# How a helical minibinder recognizes a Pusillimonas ferredoxin

The binder covers a surface of this ferredoxin made mostly of loops, where exposed nonpolar side chains lie among acidic residues and accessible backbone groups. The binder has 70 residues and meets this surface with its first and third helices. Every structure and binding effect described here is a computational prediction, not a measurement.

Target sequence: MAFVVTESCIACKYTDCVSVCPMECFFEGPNFMVINPDECIDCSICVGQCPVGAIVEASEIAPDQAHFVQLNRDLSHDPRWKRITQAKPPLPEHEVWAAAKNKLHLLKQQIET

Starting binder: RRALFRFFEEIFERFLNKASRKKEVDVEELRRLFEAFLEELRRNEGLSDEEMIAKFVAFLRDLPRRYIRQ

The predicted pose of the binder on its target:
């Protein structure tokens, strides 16, 4: 089972996990990141790097987060979402959103014009 | 230390399995490079677990640039 980026990442996008992925299988959108489950080798190295614990093994995902499994797969294949291999600063409002719940409505799939 | 090296061996085999499906790669050359990498880690007994993990990640990330893009 692959690892999955879950709700805690939304609007924070810490990216510490990106620099330790040996497969470089993270993809970024405007305020979220996802893992391509077909490239993931289940090494778990990224889990300890996320300050808000957003990354979990798919087999251990809480029921209220289960929709992130398919969301990670779908967005990792979205042509608007690009591979990210180097860590970046978190989003400016990350401290506001780090402990927030029910953030799915904030997810941006593309930059709005 | 021995548990960490077994972890690296497991992850390397998964890496090879993924890499060999995408492109024709010289699996035996990659294995030789990995064994040399492990031997270098063994000789450097002052490294922390975190330092060894970082070196292993860097080793794996560098392989596609050297041996898949040639």
């Amino acid at each position: 089972m692959a690892f999955v980026v879950t709700e805690s990442c939304i609007a924070c996008k810490y990216t510490d996990c990106v620099s330790v992925c040996p497969m470089e299988c993270f993809f970024e959108g405007p305020n979220f990141m996802v893992i391509n489950p077909d490239e993931c080798i289940d090494c778990s190295i990224c889990v300890g790097q996320c300050p808000v614990g957003a990354i979990v093994e798919a087999s251990e995902i809480a029921p209220d987060q289960a929709h992130f499994v398919q969301l990670n797969r779908d967005l990792s294949h979205d042509p608007r979402w690009k591979r990210i291999t180097q860590a970046k600063p978190p989003l400016p409002e990350h401290e506001v959103w780090a402990a927030a719940k029910n953030k799915l409505h904030l997810l941006k799939q593309q930059i709005e014009t | 230390r021995r548990a960490l090296f077994r972890f690296f061996e497991e992850i390397f085999e998964r890496f090879l399995n993924k890499a060999s499906r995408k492109k024709e790669v010289d699996v035996e050359e990659l294995r030789r490079l990995f064994e040399a990498f492990l031997e270098e880690l063994r000789r450097n007994e002052g490294l922390s677990d975190e330092e060894m993990i970082a070196k292993f990640v860097a080793f794996l990330r560098d392989l596609p640039r050297r041996y898949i893009r040639q």

Each step makes changes to the parent, the best design so far, and is judged against it. Residues belong to the binder unless marked as the target's.

## Step 1: V57I + R61S

In helix 3, V57 rests on target V20. R61 hydrogen-bonds to the backbone of target V18 and T85 and forms a salt bridge with target E24. The variant is predicted to bind far less strongly, and no reliable complex emerges. Serine is too short to replace arginine's links, a likely cause, though the changes are not separated here.

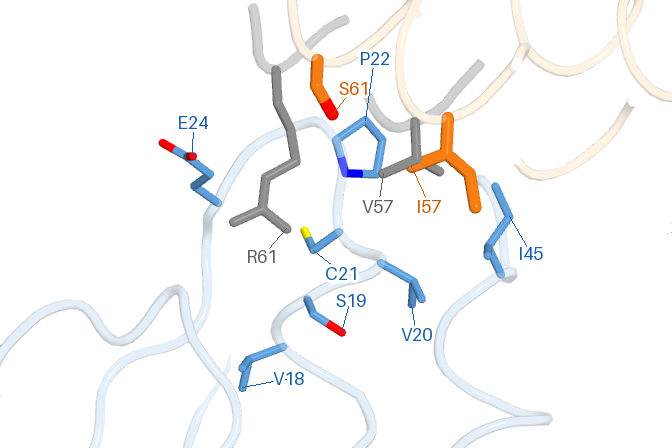
R61S and V57I near target V18, V20, P22 and E24, with old side chains gray, new ones orange and target residues blue. Only one of the repeated predictions is pictured each time, with dashes for its possible hydrogen bonds; the discussion ignores those that don't recur across predictions.

## Step 2: R65H

R65, in helix 3, has no lasting contact with the target. Following R65H, the binder is predicted to bind about as tightly as the parent. Histidine only grazes target E24, so little seems gained or lost.

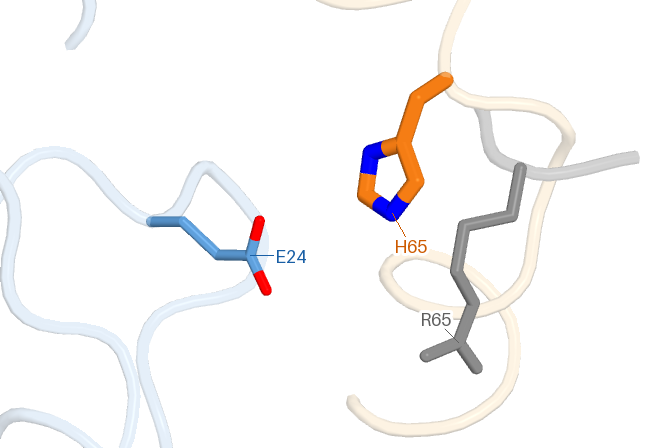
R65H beside target E24.

## Step 3: F7G + F15Q

In helix 1, F7 lies against target C43 and I45, and F15 against target M23. The predicted verdict is much worse, with no dependable binding mode. Both changes remove an aromatic ring from a nonpolar contact, and glycine may also loosen the helix.

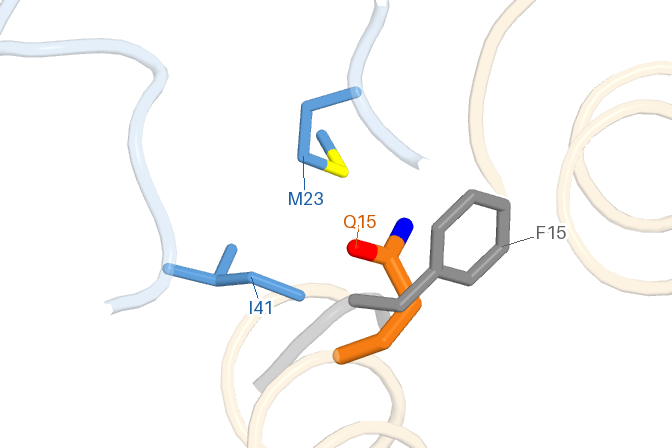
F15Q near target M23 and I41.

## Step 4: F15I

Here F15, the partner of target M23, changes alone. The variant is expected to bind less strongly. Isoleucine touches target M23 and also I41, so the contacts do not explain the loss. A broad ring may simply fill this space better.

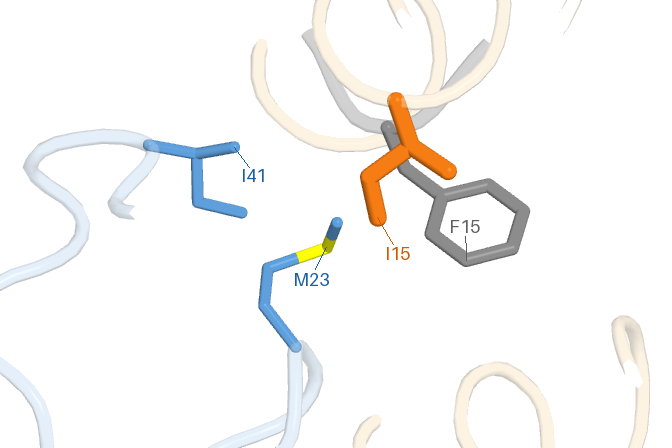
F15I near target M23 and I41.

## Step 5: K55H

K55, in helix 3, makes no regular target contact. After this change, binding is expected to be about as tight as before. Histidine also stays clear of the target. R65 gains a salt bridge to target E24, with no evident benefit.

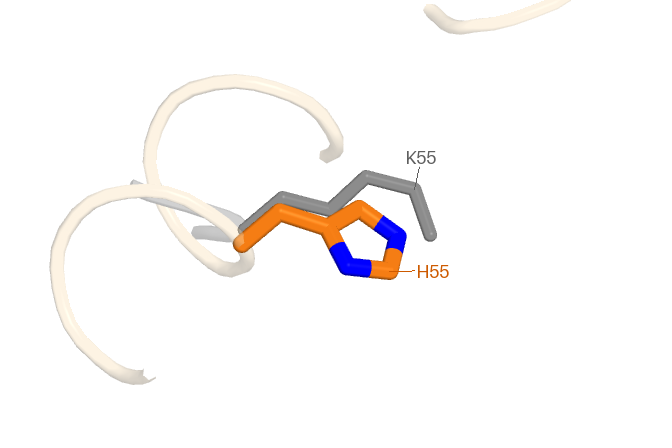
K55H, with no target residue close enough to draw.

## Step 6: K22N + R61M

K22, in helix 1, brushes target E39, while R61 ties into target E24 and the nearby backbone. The prediction is far worse, and the variant finds no convincing position on the target. Methionine is long but lacks arginine's charge and hydrogen-bond donors, which plausibly matters more than the marginal lysine contact.

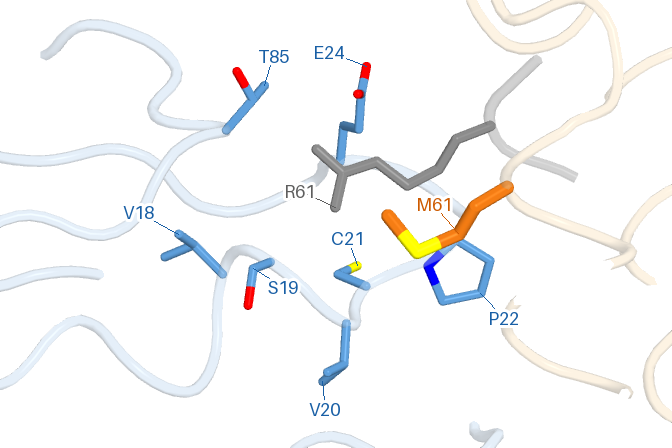
R61M near target V18, P22, E24 and T85.

## Step 7: E50W + L60I

In helix 3, E50 has no persistent target contact, and L60 sits on target P22. The variant is predicted to bind more strongly, and it becomes the parent. W50 lies against target V20 and Q49, while I60 keeps the proline contact. The indole may bury additional surface, but neither change is tested alone.

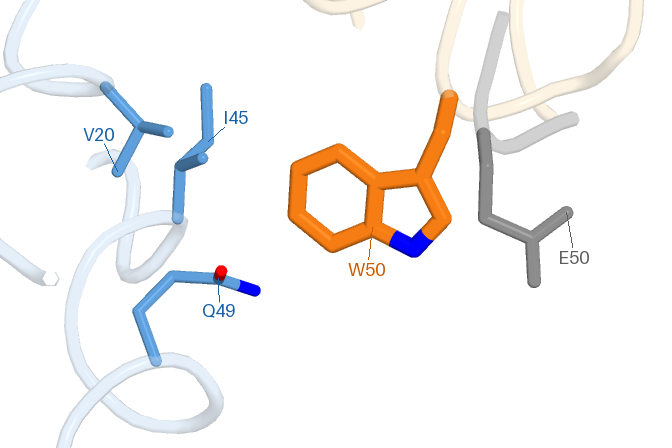
E50W near target V20, I45 and Q49.

## Step 8: I53L + V57I

I53, in helix 3, meets target I45, and V57 meets target V20. With both changes, predicted binding is about as tight as the parent's, so neither is kept. Each new side chain retains its nonpolar partner. That V57I is tolerated here points toward R61S as the trouble in step 1.

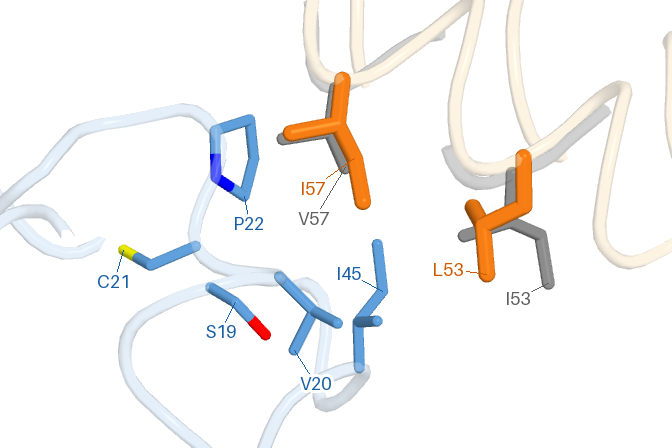
V57I and I53L near target V20, P22 and I45.

## Step 9: E28S

E28 lies in helix 2, off the interface. In a word, the prediction is neutral. Serine makes no target contact either, so this charge appears dispensable for recognition.

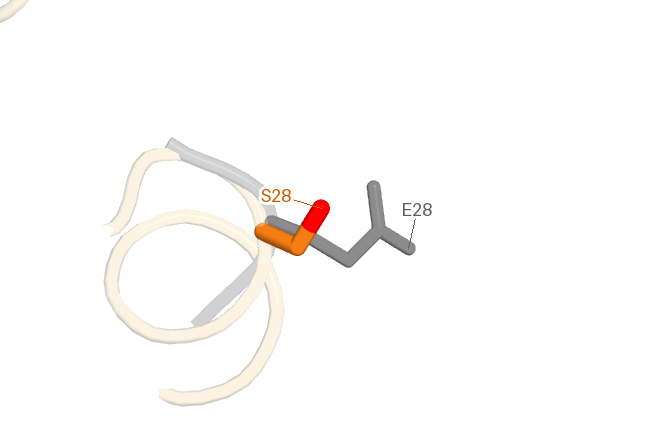
E28S, with no target residue within drawing range.

## Step 10: R61P

In this parent, R61 hydrogen-bonds to the backbone of target V18, C21 and T85, leans on target P22 and pairs with target E24. The variant is computed to bind much less strongly, and no trustworthy complex forms. Proline cannot supply those polar links and may distort helix 3 as well.

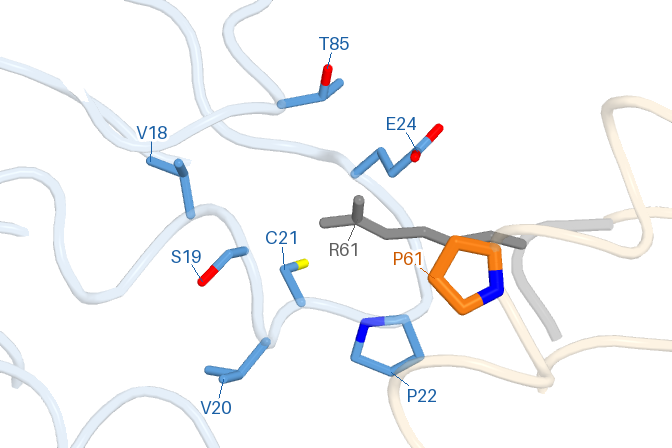
R61P near target V18, C21, E24 and T85.

## Step 11: K18A + R61I

K18, in helix 1, hydrogen-bonds to the backbone of target D38 and lies along target E39 and I41. R61 holds target E24 and the neighboring backbone. Following these changes, the binder is predicted to bind far less tightly, with no settled placement. Neither replacement can donate a side-chain hydrogen bond. Every variant so far that lacks R61 fares this badly, so the cost of K18A remains unknown.

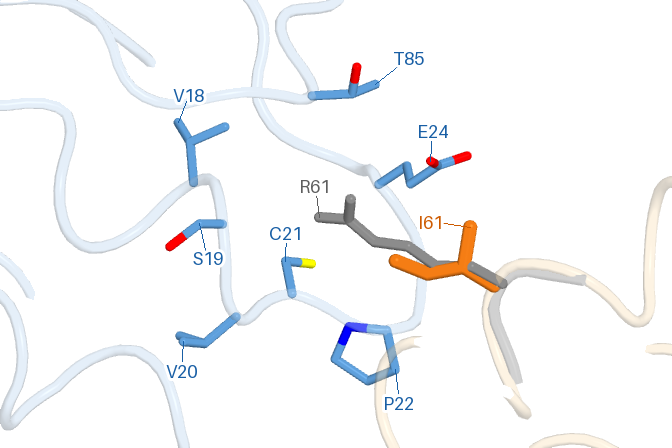
R61I, overlaid on the parent's pose, near target V18, P22, E24 and T85.

## Step 12: I53V

I53 rests against target I45. The computed outcome is neutral. Valine still reaches the same residue and, taken with the earlier leucine, suggests that several aliphatic shapes suit this contact.

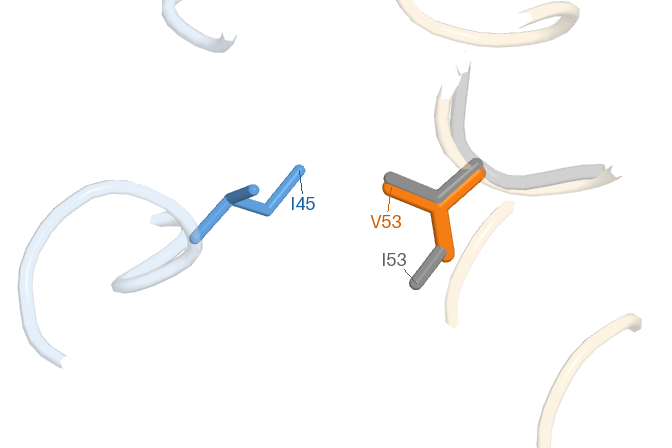
I53V beside target I45.

## Step 13: V57L

V57 sits against target V20. The variant is expected to bind far less strongly, and its placement becomes unreliable. Isoleucine, the same size as leucine, is tolerated in step 8, so shape is the likelier issue. Valine and isoleucine branch next to the backbone, whereas leucine branches farther out and may crowd the target.

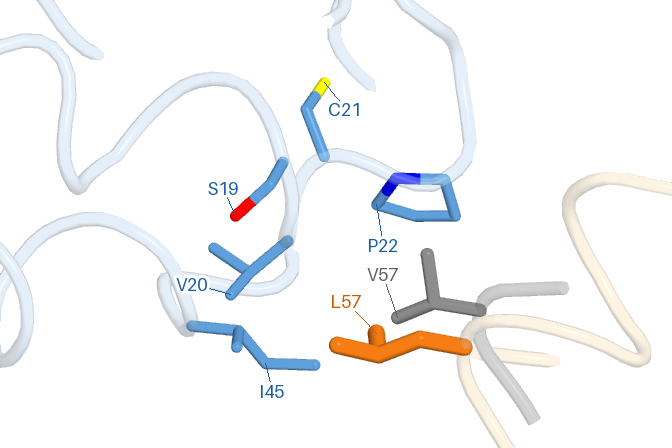
V57L near target S19, V20, P22 and I45.

## Step 14: I11T

I11, in helix 1, touches target I41 and C43. After I11T, the binder is expected to hold about as tightly as the parent. Threonine keeps the contact with target I41 and loses that with C43, which apparently contributes little.

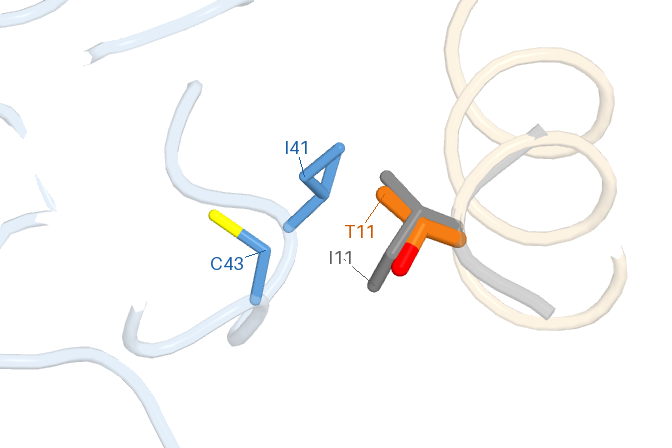
I11T near target I41 and C43.

## Step 15: R14W + V57H

R14, in helix 1, hydrogen-bonds to the backbone of target I41 and D42, and V57 adjoins target V20. The predicted verdict is far worse, with no credible docked arrangement. Tryptophan is unlikely to reproduce arginine's bonds, and histidine puts a polar ring in a seemingly tight nonpolar site. Either could be responsible.

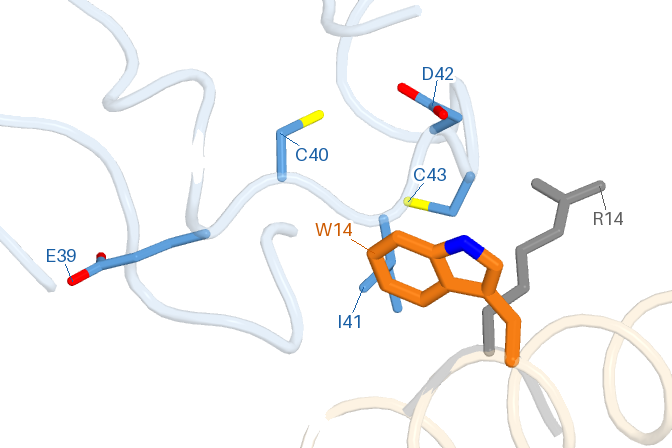
R14W, overlaid on the parent's pose, near target C40, I41 and D42.

## Step 16: P64V

P64 lies in helix 3 without a steady partner on the target. The variant is predicted to bind much more strongly, and it becomes the parent. V64 rests on target M23. Farther along, R69 gains a hydrogen bond to the backbone of target M23 and a salt bridge with target E39, although it also approaches the positively charged target R83. Removing proline restores a backbone amide hydrogen, which may steady the helix and position its end against the target.

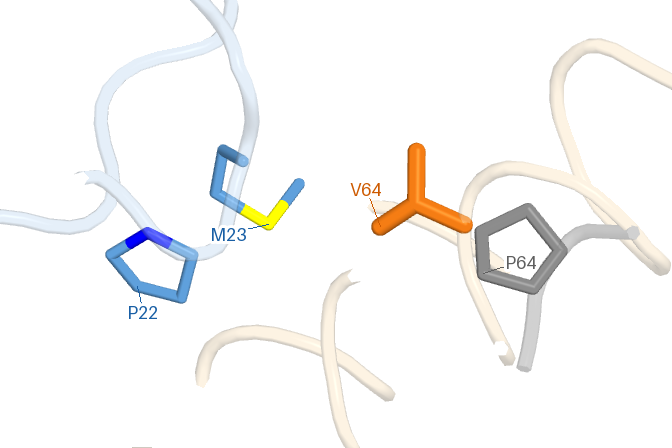
P64V near target P22 and M23.

## Step 17: R14Y + R65D

R14 bonds to the backbone of target I41 and D42, and in this parent R65 pairs with target E24. Following these changes, the binder is predicted to bind less tightly. Y14 touches the same residues without the hydrogen bonds, and D65 sets a negative charge near target E24. K18 gains a bond to the backbone of target C40 but leaves target E39 and I41. Lost bonds and repulsion could both contribute.

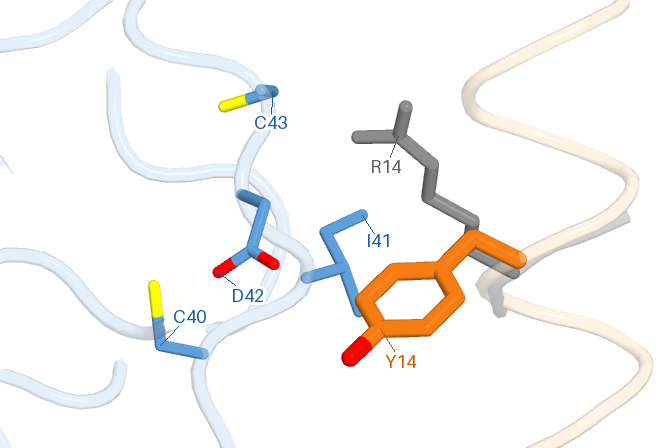
R14Y near target C40, I41, D42 and C43.

## Step 18: R42K

R42, in helix 2, does not engage the target. The prediction comes out neutral. Lysine preserves the charge and likewise stays off the interface, which probably explains the lack of effect.

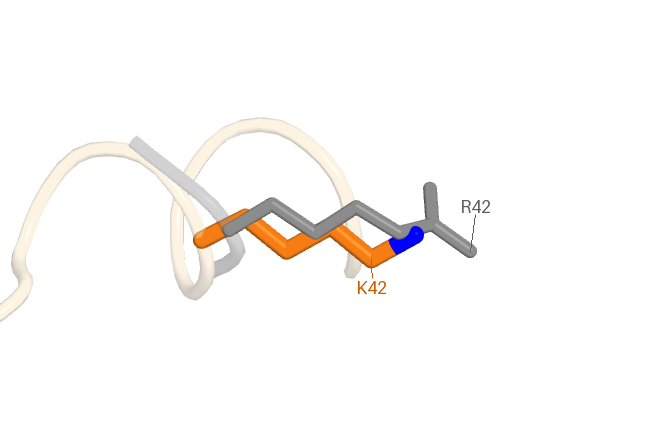
R42K, with no target residue near enough to show.

## Step 19: K22M

K22 makes only glancing contact with target E39. The variant is computed to bind about as strongly as the parent. Methionine gives up that contact, suggesting that it matters little and that R61M drives the loss in step 6.

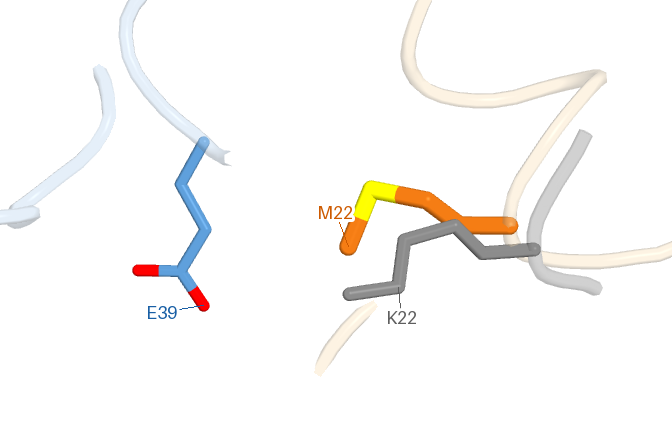
K22M near target E39.

## The resulting design

The best design is that of step 16, carrying E50W + L60I + P64V. It is predicted to bind far better than the starting binder, with a confidently modelled interface.

Final binder: RRALFRFFEEIFERFLNKASRKKEVDVEELRRLFEAFLEELRRNEGLSDWEMIAKFVAFIRDLVRRYIRQ

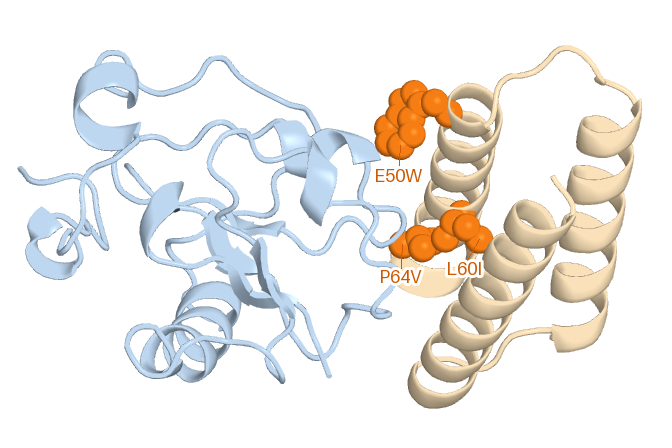
The final complex, with the target pale blue, the binder pale orange and side chains that differ from the start as orange spheres.

## What this target wants

The predictions favor long, positively charged side chains that reach the target's backbone and acidic groups. R61 is the clearest case, bonding to target V18, C21 and T85 and pairing with target E24. R14 and K18 serve the target loop from D38 to D42, and R65 and R69 add salt bridges, though their individual worth is less certain.

For the nonpolar surface, the predictions favor phenylalanine at 15 and valine at 64 against target M23, and valine or isoleucine at 57 against target V20. W50 with I60 improves the modelled binding around target V20, P22 and Q49. F7 covers target C43 and I45 but is never changed alone. Positions 11 and 53 accept smaller side chains, and the changes tried singly at 22, 28, 42 and 55 matter little.

The predictions argue against replacing R61, against leucine at 57 or isoleucine at 15, and against proline at 61 or 64. On the weaker evidence of paired changes, they also discourage an aromatic residue at 14 and a negative charge beside target E24.